Sequence changes in a minibinder against an archaeal NOL1/NOP2/Sun protein

The target was NOL1/NOP2/Sun domain family member 4 from a Thermoproteota archaeon.

Target sequence: MHKVFGKDRFDKVLLDAPCSSIGEARRNWRPLIRWSMRLVLRLSKLQKELATAGYISLKPGGRMVYSTCTLEPEENEEVVQHLTQLGAEILQVEIQGLRSKPGLLEWNGRKFDSSVSKCLRIYPHYNDTLGFFVCLLEKPER

Starting binder sequence: QRRREVERDLKEITKYARPIVKKYQDDDDYEFELDVHIEKEKDGDGDDKDVLIITLSLVKKKKQ

In silico complex, binder last:
Amino acid sequence: MHKVFGKDRFDKVLLDAPCSSIGEARRNWRPLIRWSMRLVLRLSKLQKELATAGYISLKPGGRMVYSTCTLEPEENEEVVQHLTQLGAEILQVEIQGLRSKPGLLEWNGRKFDSSVSKCLRIYPHYNDTLGFFVCLLEKPER
Amino acid sequence: QRRREVERDLKEITKYARPIVKKYQDDDDYEFELDVHIEKEKDGDGDDKDVLIITLSLVKKKKQ
């Protein structure tokens, strides 16, 4: 698993994951993608594996961006929570001119690491944009 | 020679990543597609930085 992208190889990793939900339904053809909880859960598992492999491939001190164009916690907070359990540190990020809310600290009875609130949730009705999630993470130097 | 190393790495990454994506593929209408590429960035100090970009997409299946 961790060797798919190598280990300690890249200075930066960007993981851009797909829309599976309502975040894109407002604007265009995206409503034709059939949303289901089964699809969300399958994407969550796949995204966890890809995110894990991406993180392992980071050099110590390297940084990773995890982003999706959905607001489903299973595809977002649960994925970055998994990365924190591997040792990732979530960094505070602010995007100038963009209104955002913090990542959720709890979902369906599951509590997340307090650092997950440093991730950004961007809702469509605040920003004239599709809804999306962005998280900046760092692999510690040691 | 850096370009050829990148091409070799991408071929290996694609070969080993495909089974991971296939493991979760379970939709009659959509296929999970994985795009992976490596970019080089130069800092202000001239050091090359390697950036891994992983893009996961849902693509509507086509009839064949």
């Amino acid at each position: 698993m961790h060797k798919v992208f190598g280990k300690d190889r890249f200075d930066k990793v960007l993981l851009d994951a797909p829309c599976s939900s309502i975040g894109e339904a407002r604007r265009n053809w995206r409503p034709l993608i059939r949303w289901s909880m089964r699809l969300v859960l399958r994407l969550s598992k796949l995204q966890k594996e890809l995110a894990t492999a991406g993180y392992i491939s980071l050099k110590p001190g390297g940084r990773m961006v995890y982003s999706t164009c959905t607001l489903e916690p299973e595809e977002n907070e649960e994925v970055v929570q998994h990365l924190t359990q591997l040792g990732a540190e979530i960094l505070q990020v602010e995007i100038q001119g963009l209104r955002s809310k913090p990542g959720l600290l709890e979902w369906n009875g599951r509590k997340f690491d307090s650092s997950v609130s440093k991730c950004l949730r961007i809702y469509p009705h605040y920003n004239d944009t599709l809804g999306f999630f962005v998280c900046l993470l760092e692999k510690p130097e040691r | 020679q850096r370009r050829r190393e990148v091409e070799r790495d991408l071929k290996e990454i694609t070969k080993y990543a495909r089974p991971i994506v296939k493991k979760y593929q379970d939709d009659d209408d959509y296929e999970f597609e994985l795009d992976v590429h490596i970019e080089k960035e130069k800092d202000g100090d001239g050091d090359d930085k390697d950036v891994l970009i992983i893009t996961l997409s849902l693509v509507k299946k086509k009839k064949q």

All structures and binding effects described here came from computation, not measurement.

Round 1. K49N/I54Y altered the second strand of the starting binder, which served as the template. K49 had touched target D11, while I54 contacted target F5 and L15 and formed backbone hydrogen bonds with L14 and D16. Predicted binding was about as strong as the template's, and neither mutation was kept. N49 still touched D11, and Y54 retained everything but F5. Backbone pairing depends little on the side chain, which may explain the tolerance.

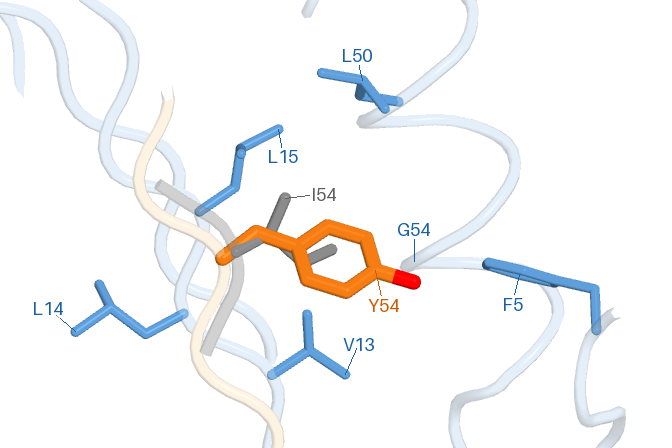
I54Y near target F5, L14 and L15, with the old side chain gray, the new one orange and target residues blue. Dashes in these pictures mark polar contacts in a single prediction; the description keeps to bonds found in a majority of the models.

Round 2. I53Y replaced a second-strand residue that lay against target L14. The variant was expected to bind much as before and was not retained. Tyrosine also met L14, suggesting room for a larger side chain but no particular benefit from one.

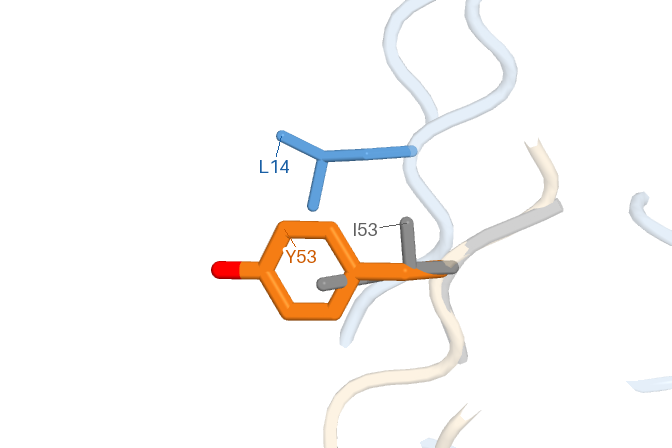
I53Y beside target L14.

Round 3. I20S changed a residue of the binder's helix that contacted target V4 and E49. The template was predicted to remain the better binder and stayed in place. Serine made no steady contact, and the binder shifted, losing its D9 and K23 salt bridges to target R9 and E49 and its I13 contact with target F5. The nonpolar bulk of isoleucine probably helped seat the helix.

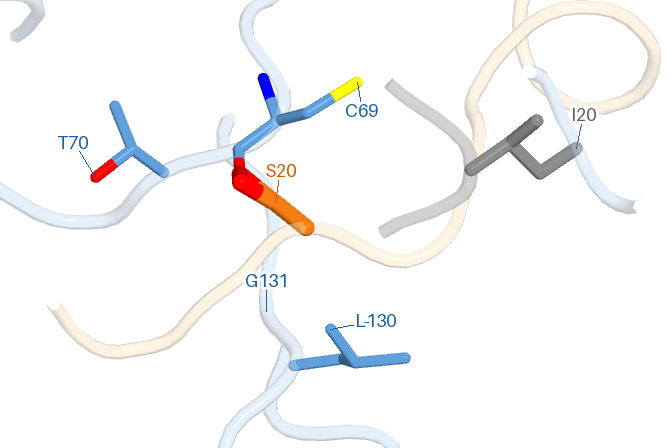
I20S, with the old binder laid onto the new pose and target C69, T70, L130 and G131 drawn.

Round 4. I20A/L34D combined a change at the same helix position with one in the first strand, where L34 touched target L50. The computed result was a large loss in binding, and the pair was discarded. The variant could not be placed reliably on the target. Shrinking I20 and putting a charge beside a target leucine could both have been costly, but their effects were not separated.

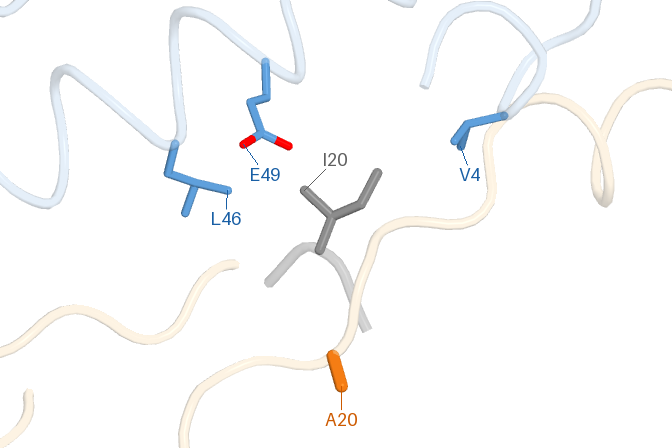
I20A, with the variant laid onto the earlier design's pose near target V4, L46 and E49.

Round 5. I53A shortened the binder side chain resting against target L14. The predicted comparison ended in a tie, leaving the template unchanged. Alanine only grazed L14, but binder V51 now reached it and may have compensated.

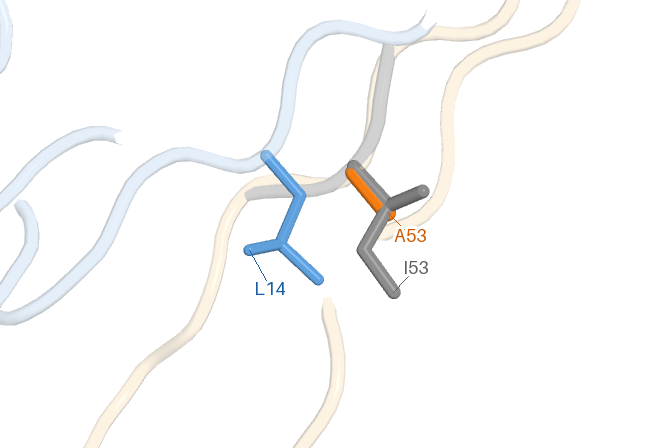
I53A beside target L14.

Round 6. F32M/I53M introduced a methionine into each strand. F32 had contacted target L39, L43 and L46, and I53 target L14. The variant was predicted to bind about equally well and was set aside. M53 kept L14, whereas M32 kept only L43. New contacts from binder L58 and K60 to target I33 and L32, respectively, may have offset the loss of the ring.

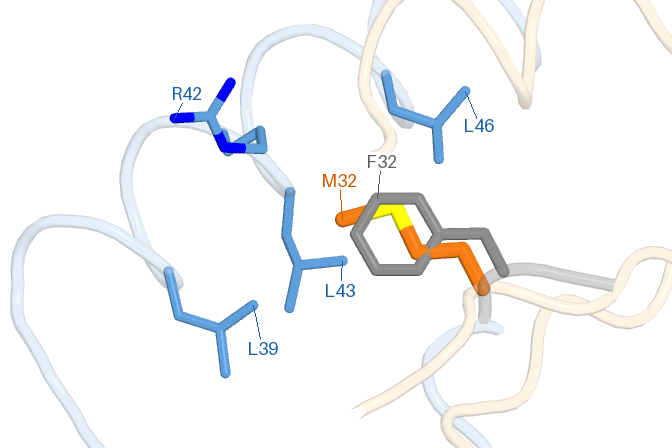
F32M among target L39, R42, L43 and L46.

Round 7. L56V changed a second-strand residue that paired with the backbone of target D16 and touched P18, L46 and L50. Modelled binding was about as strong as in the template, which was retained. Valine held D16 and P18 but fell short of the leucines. Preserved pairing and a new salt bridge from binder D50 to target R9 possibly made up the difference.

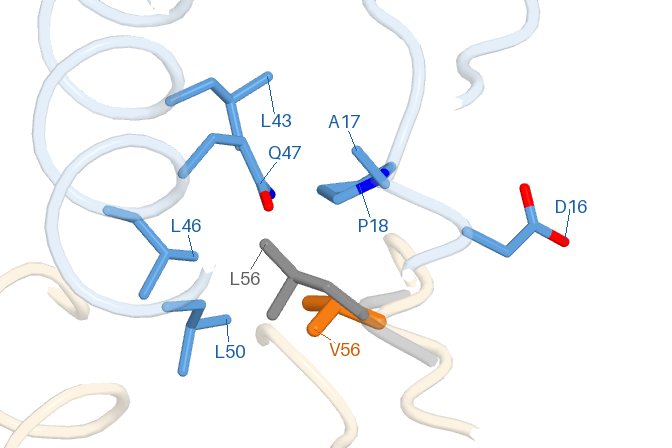
L56V near target D16, P18, L46 and L50.

Round 8. K60R replaced a lysine, late in the second strand, that had no consistent target contact. The variant was expected to bind much as before and was not adopted. Arginine reached target I22, but binder L56 lost target L50, so the changes may have cancelled.

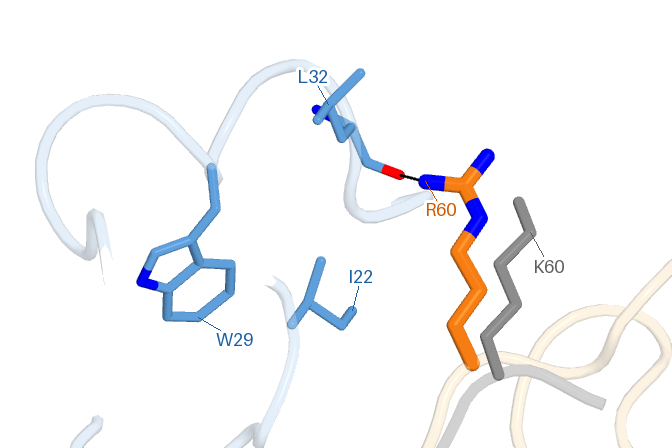
K60R near target I22, W29 and L32.

Round 9. S57V altered a second-strand serine that lightly brushed target P18. The variant was predicted to match the template, and the serine stayed. Valine contacted target S21, a small polar loop residue that probably offered it little nonpolar surface.

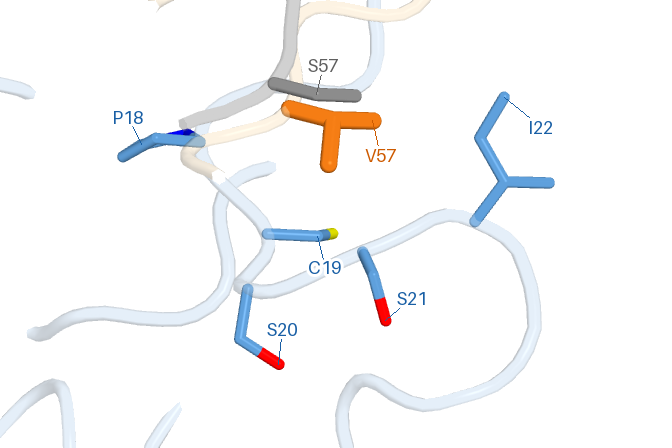
S57V beside the target segment from P18 to I22.

Round 10. A17L enlarged a helix residue that had only slight contact with target V4 and F5. The computed result was a gain in binding, and the variant became the template. Leucine lightly touched target L50 and A53. Binder Y16 gained target F5 and binder Y30 gained target L39, while binder I20, L34 and L52 lost target V4, L50 and F5, respectively. Leucine may have filled space between the binder and target helices, although these mixed changes did not clearly explain the gain.

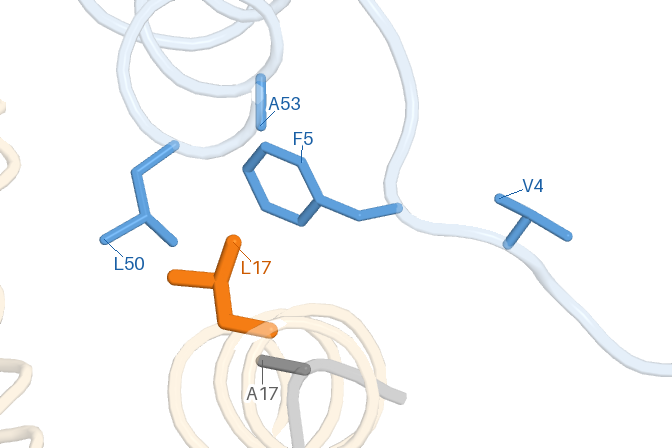
A17L near target V4, F5, L50 and A53.

Round 11. K49L/I53V changed the second-strand residues touching target D11 and L14, respectively. The predicted advantage went to the variant, which became the template with A17L retained. Both new side chains kept the same partners. In the helix, binder D9 gained target F10, I13 gained target A53, and L17 settled against target L50, while binder Y30 lost target L39. Closer seating of the helix may have contributed, but neither mutation could be credited alone.

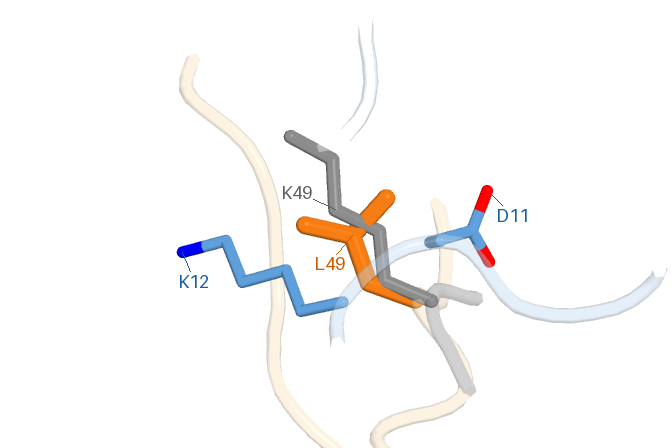
K49L beside target D11 and K12.

Round 12. Y24I/L49F altered the helix and the second strand. Y24 had lain against target R42, K45, L46 and E49 and hydrogen-bonded to E49, while L49 touched target D11. The variant was predicted to bind far worse and was dropped. I24 retained R42, with a backbone hydrogen bond, and L46, but lost K45 and E49. F49 touched target D11 and K12. Salt bridges from binder K23 to target E49 and from binder E41 to target K12 disappeared. Losing tyrosine's ring and hydroxyl was a plausible cause, as was crowding by phenylalanine near K12, but neither was isolated.

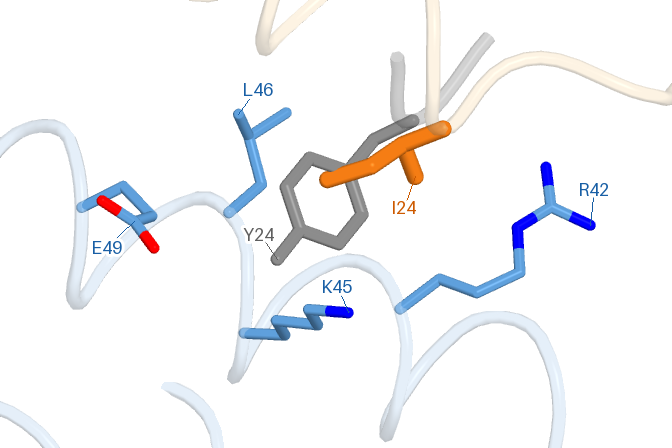
Y24I near target R42, K45, L46 and E49.

Round 13. D48N neutralized a second-strand aspartate that marginally touched target D11. Predicted binding was about as strong as the template's, and the mutation was not kept. Asparagine made no steady contact, suggesting that any repulsion between the aspartates had been minor.

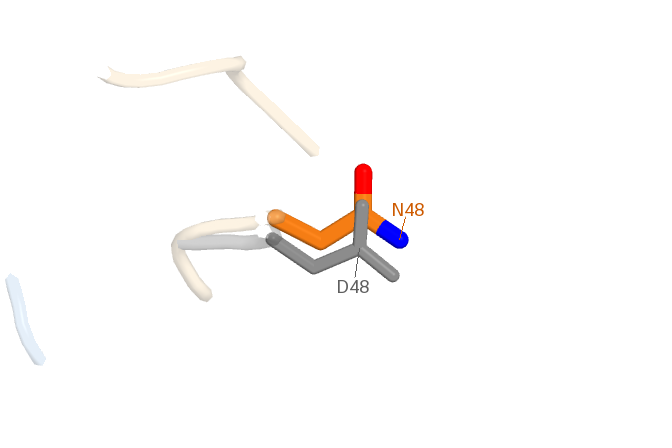
D48N, with no target residue close enough to be drawn.

Round 14. S57R put a long, charged side chain where serine had brushed target P18. The variant was expected to bind much as before, so the template stood. Arginine only skimmed target C19 and S20. As with valine, this position appeared to contribute little.

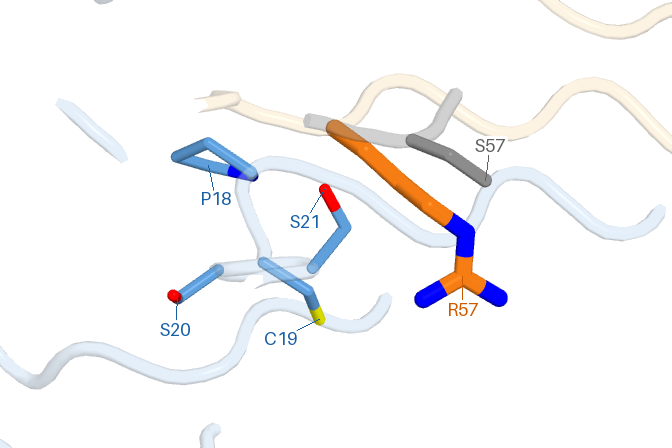
S57R near target P18, C19, S20 and S21.

Round 15. K23R exchanged the helix lysine that formed a salt bridge with target E49. The variant was predicted to match the template and was not carried forward. Arginine kept the bridge, so either positive side chain seemed adequate.

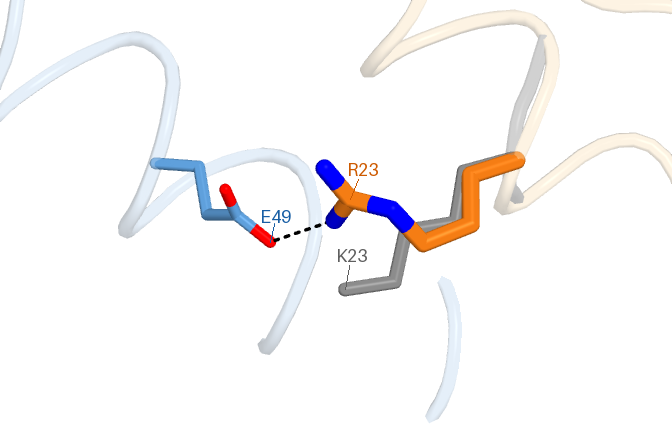
K23R beside target E49.

Round 16. T55I replaced a second-strand threonine in faint contact with target D16. The computed result was parity in binding, and threonine was retained. Isoleucine only grazed target D16 and C19, probably burying too little surface to matter.

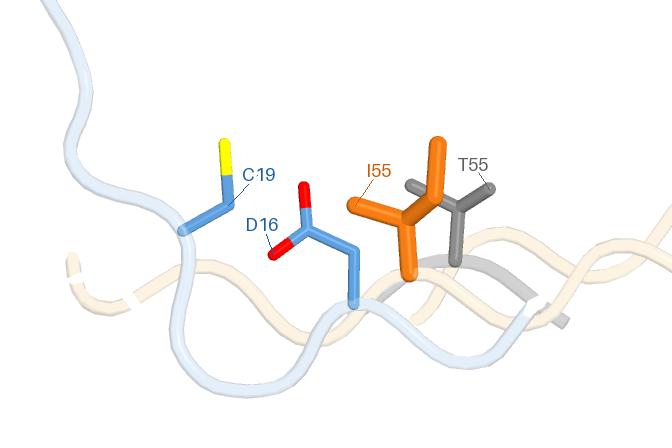
T55I near target D16 and C19.

Round 17. Y16L/D29N changed a helix tyrosine touching target V4, F5 and A53, and a loop aspartate with no steady target contact. Predicted binding was a tie, and the template remained. L16 kept only F5, and N29 stayed unengaged. Binder I13 traded target F5 for target F10 and S57, and binder E12 formed a salt bridge with target R9, possibly compensating for the smaller side chain.

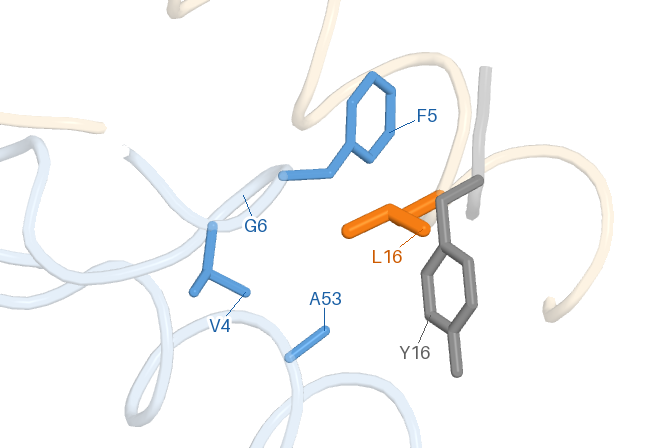
Y16L near target V4, F5, G6 and A53.

Round 18. L49V shortened the binder leucine touching target D11. The variant was predicted to bind about equally well and was not adopted. Valine kept the contact, indicating that leucine's full length was probably unnecessary.

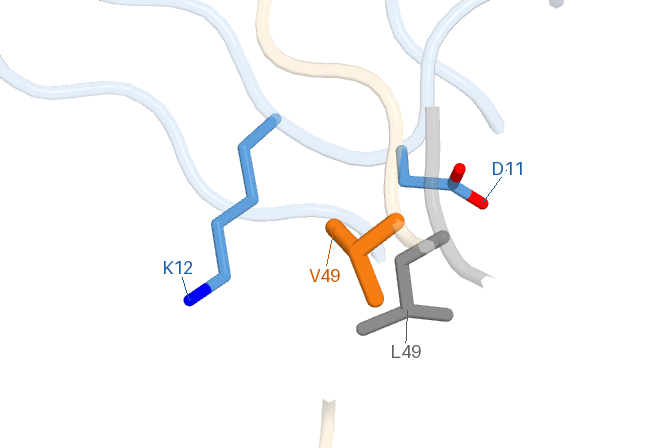
L49V beside target D11 and K12.

The best design carried A17L/K49L/I53V. It had a confidently modelled interface and was predicted to bind far better than the starting binder.

Final binder sequence: QRRREVERDLKEITKYLRPIVKKYQDDDDYEFELDVHIEKEKDGDGDDLDVLVITLSLVKKKKQ

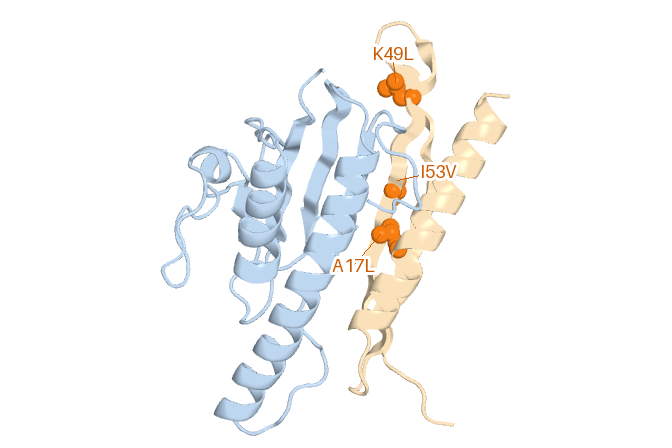
The final complex, with the target pale blue, the binder pale orange and side chains that differ from the start shown as orange spheres.

Overall, the predictions favored a binder that paired a strand with the target's sheet and laid a helix alongside. Binder positions 50, 52, 54 and 56 supplied backbone hydrogen bonds to target D11, K12, L14 and D16. Nonpolar side chains at binder 32, 56 and 58 covered the patch around target P18, L39, L43 and L46, with some tolerance for methionine at 32 or valine at 56. On the helix, the favored set was leucine at 17 against target L50, isoleucine at 20, a positive residue at 23 and tyrosine at 24, the last three all meeting target E49. Leucine or valine at binder 49 suited the design with valine at 53, while substitutions at 48, 55, 57 and 60 made little difference. The predictions argued against a small polar residue at 20, and strongly against the pairs I20A/L34D and Y24I/L49F.